# Nanobody replacements against a tetratrico peptide repeat protein

The target is the Tetratrico peptide repeat group 5 domain-containing protein from Bacillales, possibly one domain of it.

Target sequence: MNTKSNFRERLNKAIALREDGRAKQDMAILKEARDLLLNMSKDHPDNAEINYQIGIAYDNSGLNNKAIPYYVKSIDQGLSGSDLQRCLFGLKACSAPLSIRIFACGGFST

Starting nanobody, numbered sequentially along the chain: QVQLVESGGGLVQAGGSLRLSCAASGSTGVPLIMGWYRQAPGKQRELVAAIDVLGGTEYADSVKGRFTLSRDNAKNTVYLQMNSLKPEDTAVYYCNVKRGRLYWGQGTQVTVSS

Structure prediction before any mutation:
């Protein structure tokens, strides 16, 4: 199995598992899906879709504080379309304050 | 690659108003943060205003109550409404956008005469 086929197949399986865990409200299944996604992120740290899915997996488990940095990272990596809209909704639901100063550069302040 | 198109600078009398615009194009999604910095001759570049993807804003103390920042995510455009302008606001204003990397506009001159 080539690397590109393996990546999409692994991601689709992890997403399906997360959706099953959400539908059943099963925290163990949600953790399993999250662990698969976290493993994938080691090999694909710049992938917006993987980071978005990790955010959802934490959010589905009620772990909002852990979801926020993954949602923010996925947006910064160019998440788009319906995933972006759902991500923004999730980020608003977390009541997350974003630190504008951390993401802006070019001033002479620290 | 993000491309920034700035507009709206110019010469205005003290007490007047200007509206700066900066449109970001050439990438997927929306910028995480958009904003404006300014630099007067012989001074350091300073933050004027910034707005995040959720609409949260931050303003320099010197412009609070006079400047209003807004963004339109459908157009990836940030707007700076500058009211009650003072000669001290005279500077080159630079659009700044975060979408992975930081991107800077070429700058637009704002000159406020007394």
């Amino acid at each position: 199995m080539n690397t590109k086929s393996n990546f999409r197949e692994r991601l689709n399986k992890a997403i399906a598992l997360r959706e099953d865990g959400r539908a059943k409200q099963d925290m163990a299944i949600l953790k399993e899906a999250r662990d698969l996604l976290l493993n994938m992120s080691k090999d694909h740290p710049d992938n917006a879709e993987i980071n978005y899915q990790i955010g959802i997996a934490y959010d589905n488990s009620g772990l909002n504080n852990k979801a926020i940095p993954y949602y923010v990272k996925s947006i910064d990596q160019g998440l788009s379309g319906s995933d972006l809209q759902r991500c923004l909704f999730g980020l608003k639901a977390c009541s997350a304050p974003l630190s504008i100063r951390i993401f802006a550069c070019g001033g002479f302040s620290t | 690659q993000v491309q920034l198109v700035e507009s709206g600078g110019g010469l205005v009398q003290a007490g007047g108003s200007l509206r700066l615009s900066c449109a970001a194009s050439g990438s997927t999604g929306v910028p995480l943060i958009m904003g404006w910095y300014r630099q007067a001759p012989g001074k350091q570049r300073e933050l004027v205003a910034a707005i995040d993807v959720l609409g949260g804003t931050e303003y320099a103390d010197s412009v609070k109550g006079r400047f209003t920042l807004s963004r339109d995510n459908a157009k990836n455009t940030v707007y700076l409404q500058m009211n009650s302008l003072k000669p001290e606001d005279t500077a080159v204003y630079y659009c700044n956008v975060k979408r992975g990397r930081l991107y800077w506009g070429q700058g637009t001159q704002v000159t406020v005469s007394s």

All structures and binding effects described here are computed predictions, not measurements.

## D52->E/L102->Y

Problem: Does D52->E/L102->Y improve complementarity with the target?

Solution: Yes, predicted binding improves, and this candidate becomes the running best. In CDR2, D52 rests against target L98, and the longer E52 also reaches I100. In CDR3, L102 only grazes target F103, whereas Y102 hydrogen-bonds to the backbone of F103 and A104 and lies against A104 and F108. Either added reach could explain the gain.

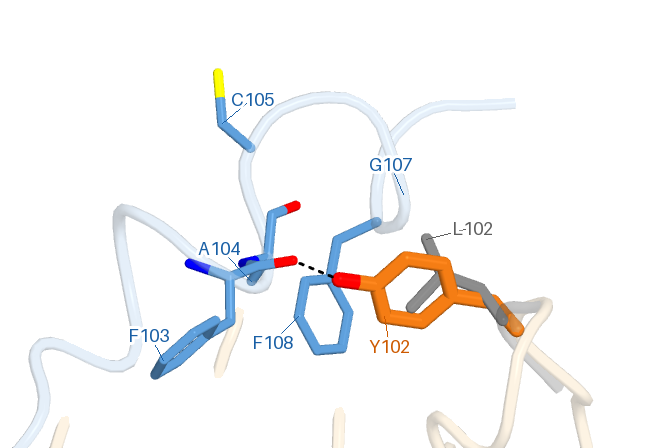
Binder L102->Y beside target F103, A104 and F108, with the old side chain gray, the new one orange and target residues blue. In every panel, a dashed line is a polar contact in that particular model; the text goes by what most predictions agree on, which may be fewer bonds.

## A50->W/I51->Y

Problem: Would you expect A50->W/I51->Y to loosen the binder's hold?

Solution: Yes, the predicted hold loosens greatly. In CDR2 of the running best, A50 sits against target I100 and I51 brushes it. The candidate yields no reliable bound structure, perhaps because there is too little room for these large rings.

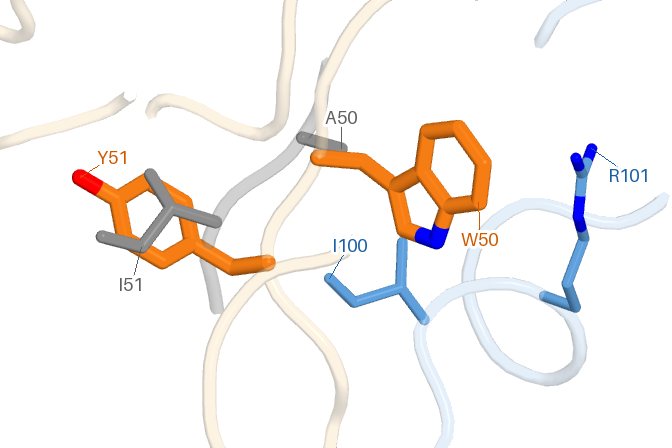
Binder A50->W/I51->Y laid onto the earlier pose, near target I100 and R101.

## E52->W/T57->S

Problem: Could E52->W/T57->S give the binder a tighter hold?

Solution: No, the predicted hold stays similar, so neither replacement is kept. In CDR2, W52 trades the glutamate's contacts with target L98 and I100 for a slight touch on C105, and S57 loses the threonine's light contact with I100. The binder shifts, and its E58 leaves target R101. These losses do not explain the even outcome.

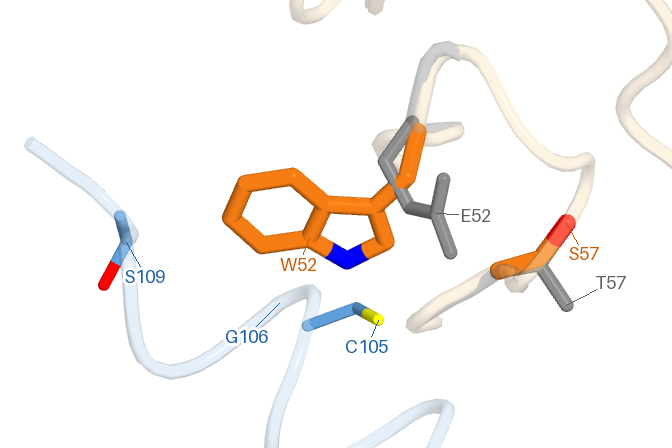
Binder E52->W/T57->S near target C105, G106 and S109, with the old binder laid onto the new pose.

## T57->R/Y102->D

Problem: Is the T57->R/Y102->D candidate predicted to be the better binder?

Solution: No, it is predicted to be far worse. R57 grazes target F103 where T57 grazed I100, and D102 keeps none of the tyrosine's contacts with F103, A104 and F108. The binder moves, losing contacts from its E58 to target R101 and from its K98 and R99 to target D76. A short acid plausibly suits this nonpolar patch poorly, though R57 may contribute.

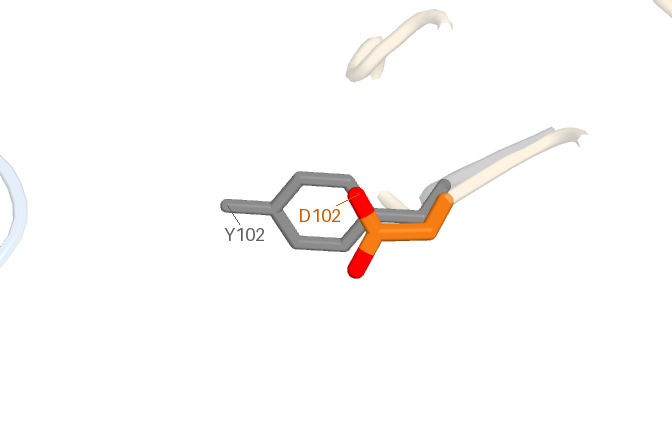
Binder Y102->D, with the old binder laid onto the new pose and no target residue close enough to draw.

## N96->T/Y102->L

Problem: What is the expected outcome of N96->T/Y102->L relative to the running best?

Solution: Binding is likely comparable, and the running best stands. In CDR3, T96 meets target F108 as N96 does. L102 gives up the tyrosine's hydrogen bonds but lies against target G107 and F108. Binder E58 loses its salt bridge to target R101, while binder I33, Y37 and V53 gain contacts with A104, F108 and F103, respectively. The gains may offset the losses.

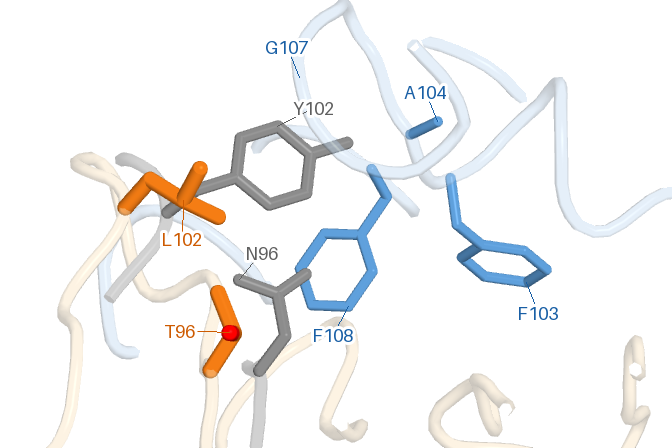
Binder N96->T/Y102->L near target F103, A104, G107 and F108.

## V30->I/K98->R

Problem: Does V30->I/K98->R improve the fit to the target?

Solution: Yes, computed binding improves, and both replacements enter the running best. In CDR1, V30 contacts target L84, and the larger I30 adds L88. In CDR3, R98 preserves the lysine's salt bridge with target D76 and also meets F108. Arginine's flat, charged tip can pair with an acid while lying against a ring, which may suit this spot.

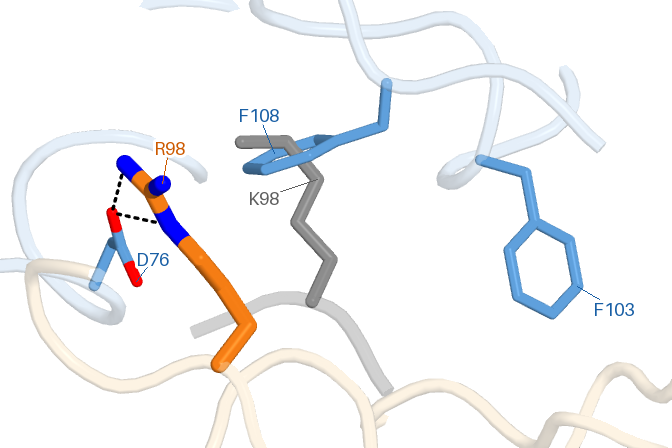
Binder K98->R beside target D76, F103 and F108.

## I30->V/G56->S

Problem: Would you expect I30->V/G56->S to weaken the binder's grip?

Solution: No, the predicted grip is about the same, and the running best is retained. V30 keeps target L84 but loses L88. In CDR2, S56 brushes target R101 as well as the F103 that glycine grazes, and binder L47 gains target T110. Unless these additions compensate, isoleucine's extra reach seems to matter little.

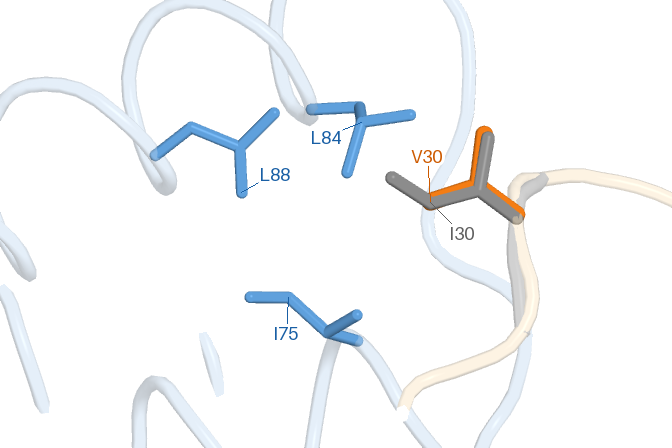
Binder I30->V near target I75, L84 and L88.

## A50->V/R98->F

Problem: Could A50->V/R98->F tighten the hold on the target?

Solution: No, the predicted hold is much looser, with no dependable placement of the binder. In the running best, A50 lies against target F103, and R98 engages target D76 and F108. Phenylalanine cannot form the salt bridge to D76, and valine may crowd F103. Either could be responsible.

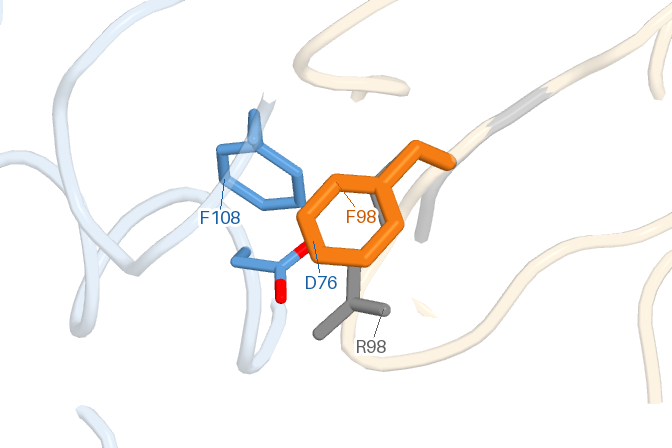
Binder R98->F laid onto the earlier pose, beside target D76 and F108.

## E52->D/R98->K

Problem: Is the E52->D/R98->K candidate predicted to bind better?

Solution: No, it is predicted to bind worse. E52 contacts target I102 and F103 in the running best, but D52 reaches only F103. K98 keeps the salt bridge to target D76 and loses F108. Binder A50 switches from target F103 to F108, and new contacts form from binder Y37 and Y102 to target F108 and G107, respectively. These apparently fail to make up for the shorter side chains.

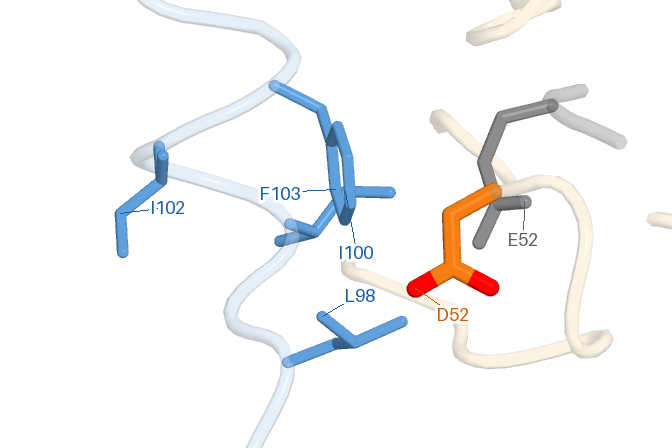
Binder E52->D near target L98, I100, I102 and F103.

## I30->M/E52->K

Problem: How is I30->M/E52->K expected to compare with the running best?

Solution: Binding is likely to be severely impaired. M30 retains the isoleucine's contacts with target L84 and L88, but K52 loses I102 and F103 and finds no stable partner. The binder shifts, its I33 and A50 leave target F103, and its T28 loses a hydrogen bond to the target G78 backbone. The charge reversal near target R101 is the likelier cause, though it is not tested alone.

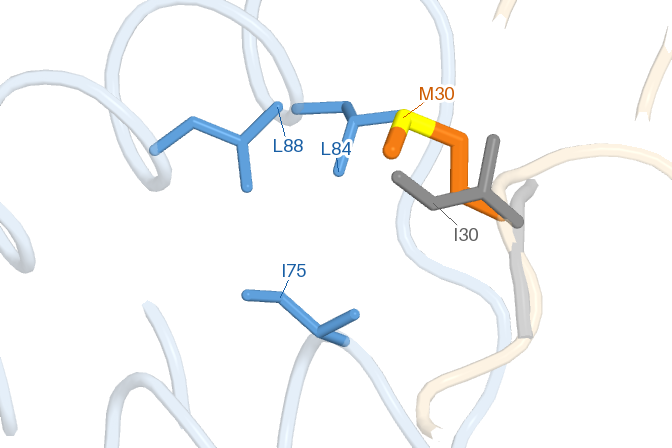
Binder I30->M near target I75, L84 and L88.

## I30->V/E58->K

Problem: Does I30->V/E58->K make the interface more complementary?

Solution: Yes, predicted binding improves, making this the running best. V30 again keeps target L84 and drops L88. In CDR2, K58 stays against target F103 and exchanges the glutamate's salt bridge with R101 for a hydrogen bond to T110.

Binder E52 gains a hydrogen bond to the target I102 backbone, and the binder's T57 backbone bonds to target R101. Binder L54 gains target L88, while binder V53 loses I75. Since I30->V makes little difference alongside G56->S, K58 and this CDR2 rearrangement are the more probable source of the gain.

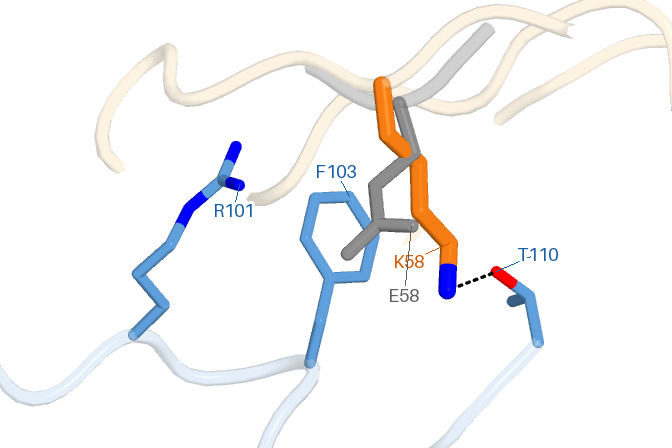
Binder E58->K beside target R101, F103 and T110.

## E52->D/Y102->I

Problem: Would you expect E52->D/Y102->I to loosen the hold?

Solution: Yes, the modelled hold loosens. D52 still contacts target I102 and F103, but a hydrogen bond to S99 replaces the glutamate's R101 salt bridge and I102 backbone bond. Binder Y102 only skims target G107 through T110, and isoleucine there skims G106.

Binder L32, T57 and K58 lose contacts with target F108, R101 and T110, respectively, while binder I33 and Y37 gain others. Both candidates that return to D52 fare worse, hinting that aspartate is too short, although each carries another replacement.

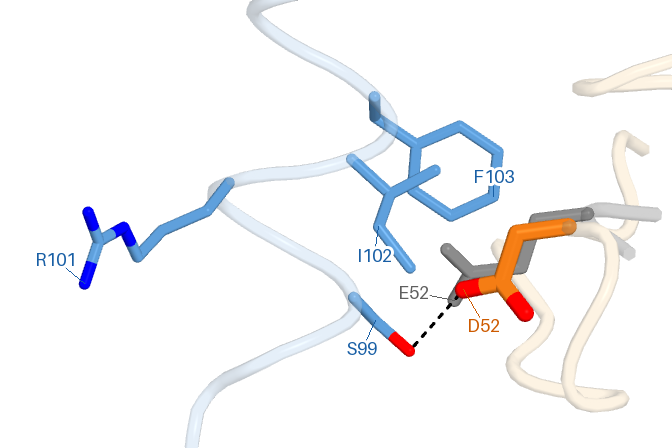
Binder E52->D near target S99, R101, I102 and F103.

## K58->D/G100->L

Problem: Could K58->D/G100->L strengthen the binder's hold?

Solution: No, the predicted hold is far weaker, and no trustworthy complex emerges. In the running best, K58 contacts target F103 and T110, and the backbone of G100 in CDR3 hydrogen-bonds to target D76. Leucine may obstruct that close approach, and aspartate lacks lysine's reach.

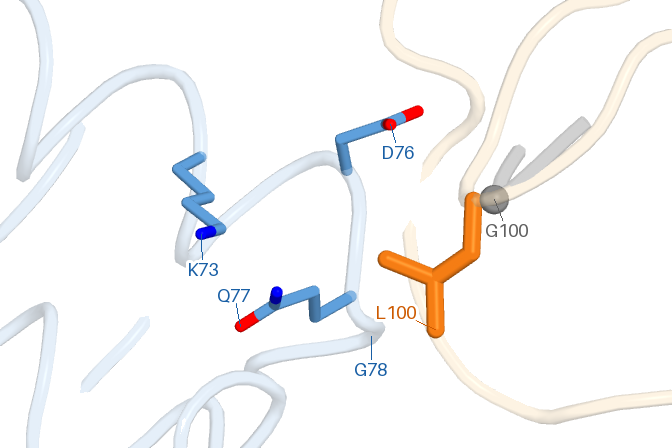
Binder G100->L laid onto the earlier pose, near target K73, D76, Q77 and G78.

## G56->W/T57->W

Problem: Is the G56->W/T57->W candidate predicted to be the stronger binder?

Solution: No, it is predicted to be much weaker. W56 presses against target R101, which glycine only brushes, but W57 merely grazes R101 and F103 and loses the threonine's backbone hydrogen bond to R101. Binder L54 also leaves target L88. Adjacent bulky rings may distort CDR2.

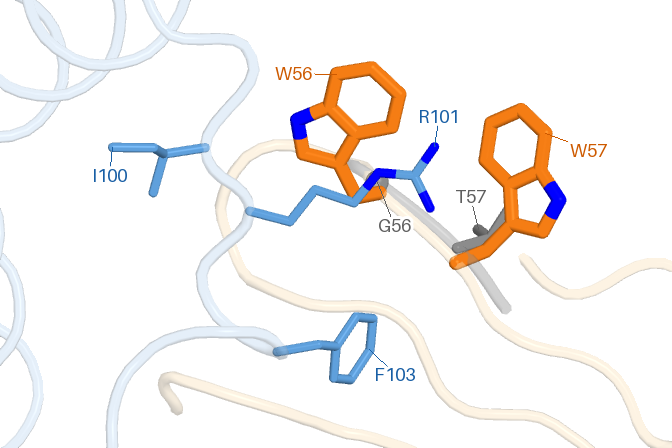
Binder G56->W/T57->W near target I100, R101 and F103.

## L32->Y/K58->Y

Problem: What outcome is expected for L32->Y/K58->Y against the running best?

Solution: Binding is likely much impaired, and the candidate has no convincing bound structure. In CDR1 of the running best, L32 nestles among target V72, I75, D76, I102 and F108, while K58 meets F103 and T110. Tyrosine may fit the leucine's site poorly or disrupt the lysine's contacts, and the pair cannot separate these effects.

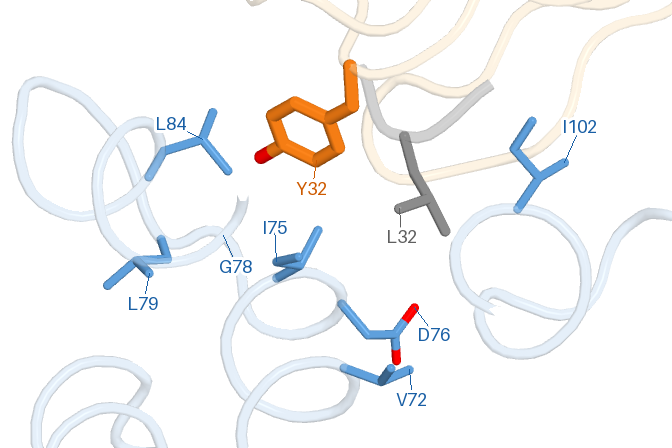
Binder L32->Y near target V72, I75, D76 and I102.

## V53->R/K58->G

Problem: Does V53->R/K58->G improve complementarity at the interface?

Solution: No, predicted binding worsens sharply, and the binder cannot be placed reliably. In CDR2 of the running best, V53 rests on target L88, an unpromising partner for a charged arginine. Glycine also removes the side chain that reaches target F103 and T110. Both changes could be costly.

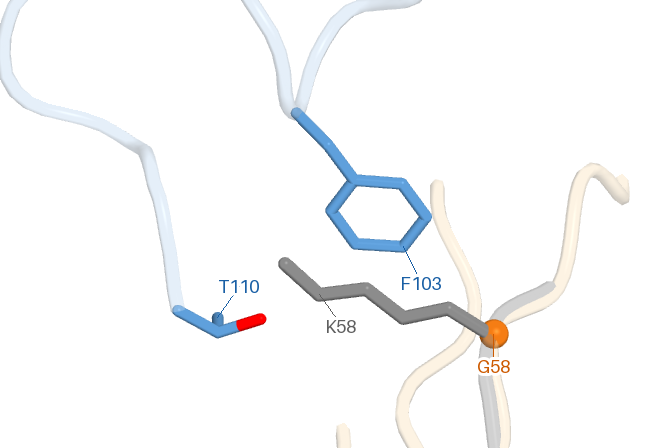
Binder K58->G laid onto the earlier pose, near target F103 and T110.

## L32->Y/R99->Q

Problem: Would you expect L32->Y/R99->Q to loosen the binder's grip?

Solution: Yes, the predicted grip loosens. Y32 keeps most of the leucine's contacts and bonds to the target I102 backbone, but loses I75. In CDR3, R99 bonds to the target D76 backbone and lies against G78, whereas Q99 only grazes that region.

Binder T28 and E52 lose their hydrogen bonds to the target backbone, and binder I33 leaves target F108, though binder L54 gains target I102. Tyrosine can evidently be accommodated, but perhaps at its neighbours' expense, and Q99 may share the blame.

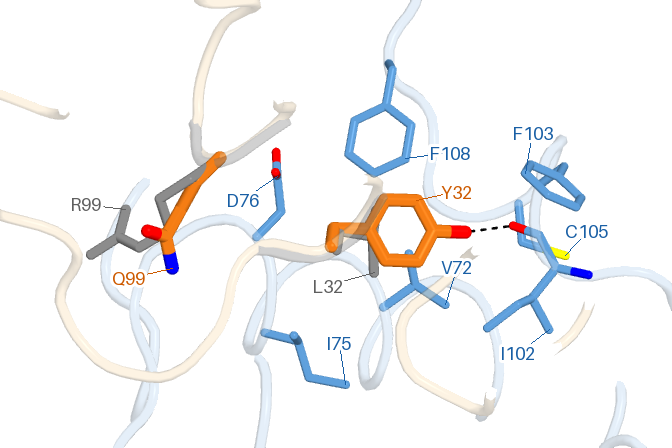
Binder L32->Y/R99->Q near target V72, I75, D76, I102 and F108.

## What the target favors

The overall best carries D52->E/E58->K/K98->R/L102->Y, with position 30 back at valine. It is predicted to bind far better than the start, and its interface is modelled with confidence.

Final sequence: QVQLVESGGGLVQAGGSLRLSCAASGSTGVPLIMGWYRQAPGKQRELVAAIEVLGGTKYADSVKGRFTLSRDNAKNTVYLQMNSLKPEDTAVYYCNVRRGRYYWGQGTQVTVSS

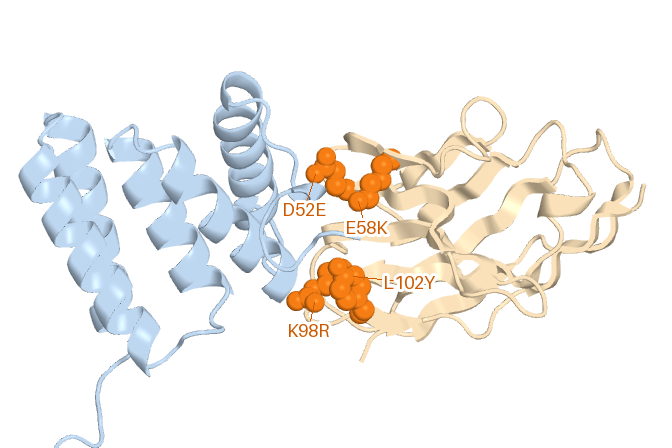
The final complex, with the target pale blue, the binder pale orange and side chains that differ from the start as orange spheres.

The predictions favor aliphatic side chains against the target's nonpolar helical surface: binder V30 on L84, V53 on L88, and L54 on L88, L91 and K92. Binder L32 spans target V72, I75, D76, I102 and F108, while binder I33 and the small A50 meet target F103.

Target D76 appears to be the main polar anchor. The favored arrangement gives it a salt bridge from binder R98 and hydrogen bonds from binder R99 and G100, with binder T28 bonding to target G78 nearby. In CDR2, long side chains are favored at E52, reaching target R101 and I102, and K58, reaching F103 and T110, while the T57 backbone bonds to R101. Binder positions 30 and 102 seem more forgiving, accepting valine or isoleucine and tyrosine or leucine, respectively.

Because replacements come in pairs, the warnings are inferences. The predictions disfavor added bulk at binder positions 50 and 51, paired tryptophans at 56 and 57, tyrosine at 32, and leucine at 100. They also argue against lysine or aspartate at 52, arginine at 53, aspartate at 102, and losing the positive charge at 58 or 98.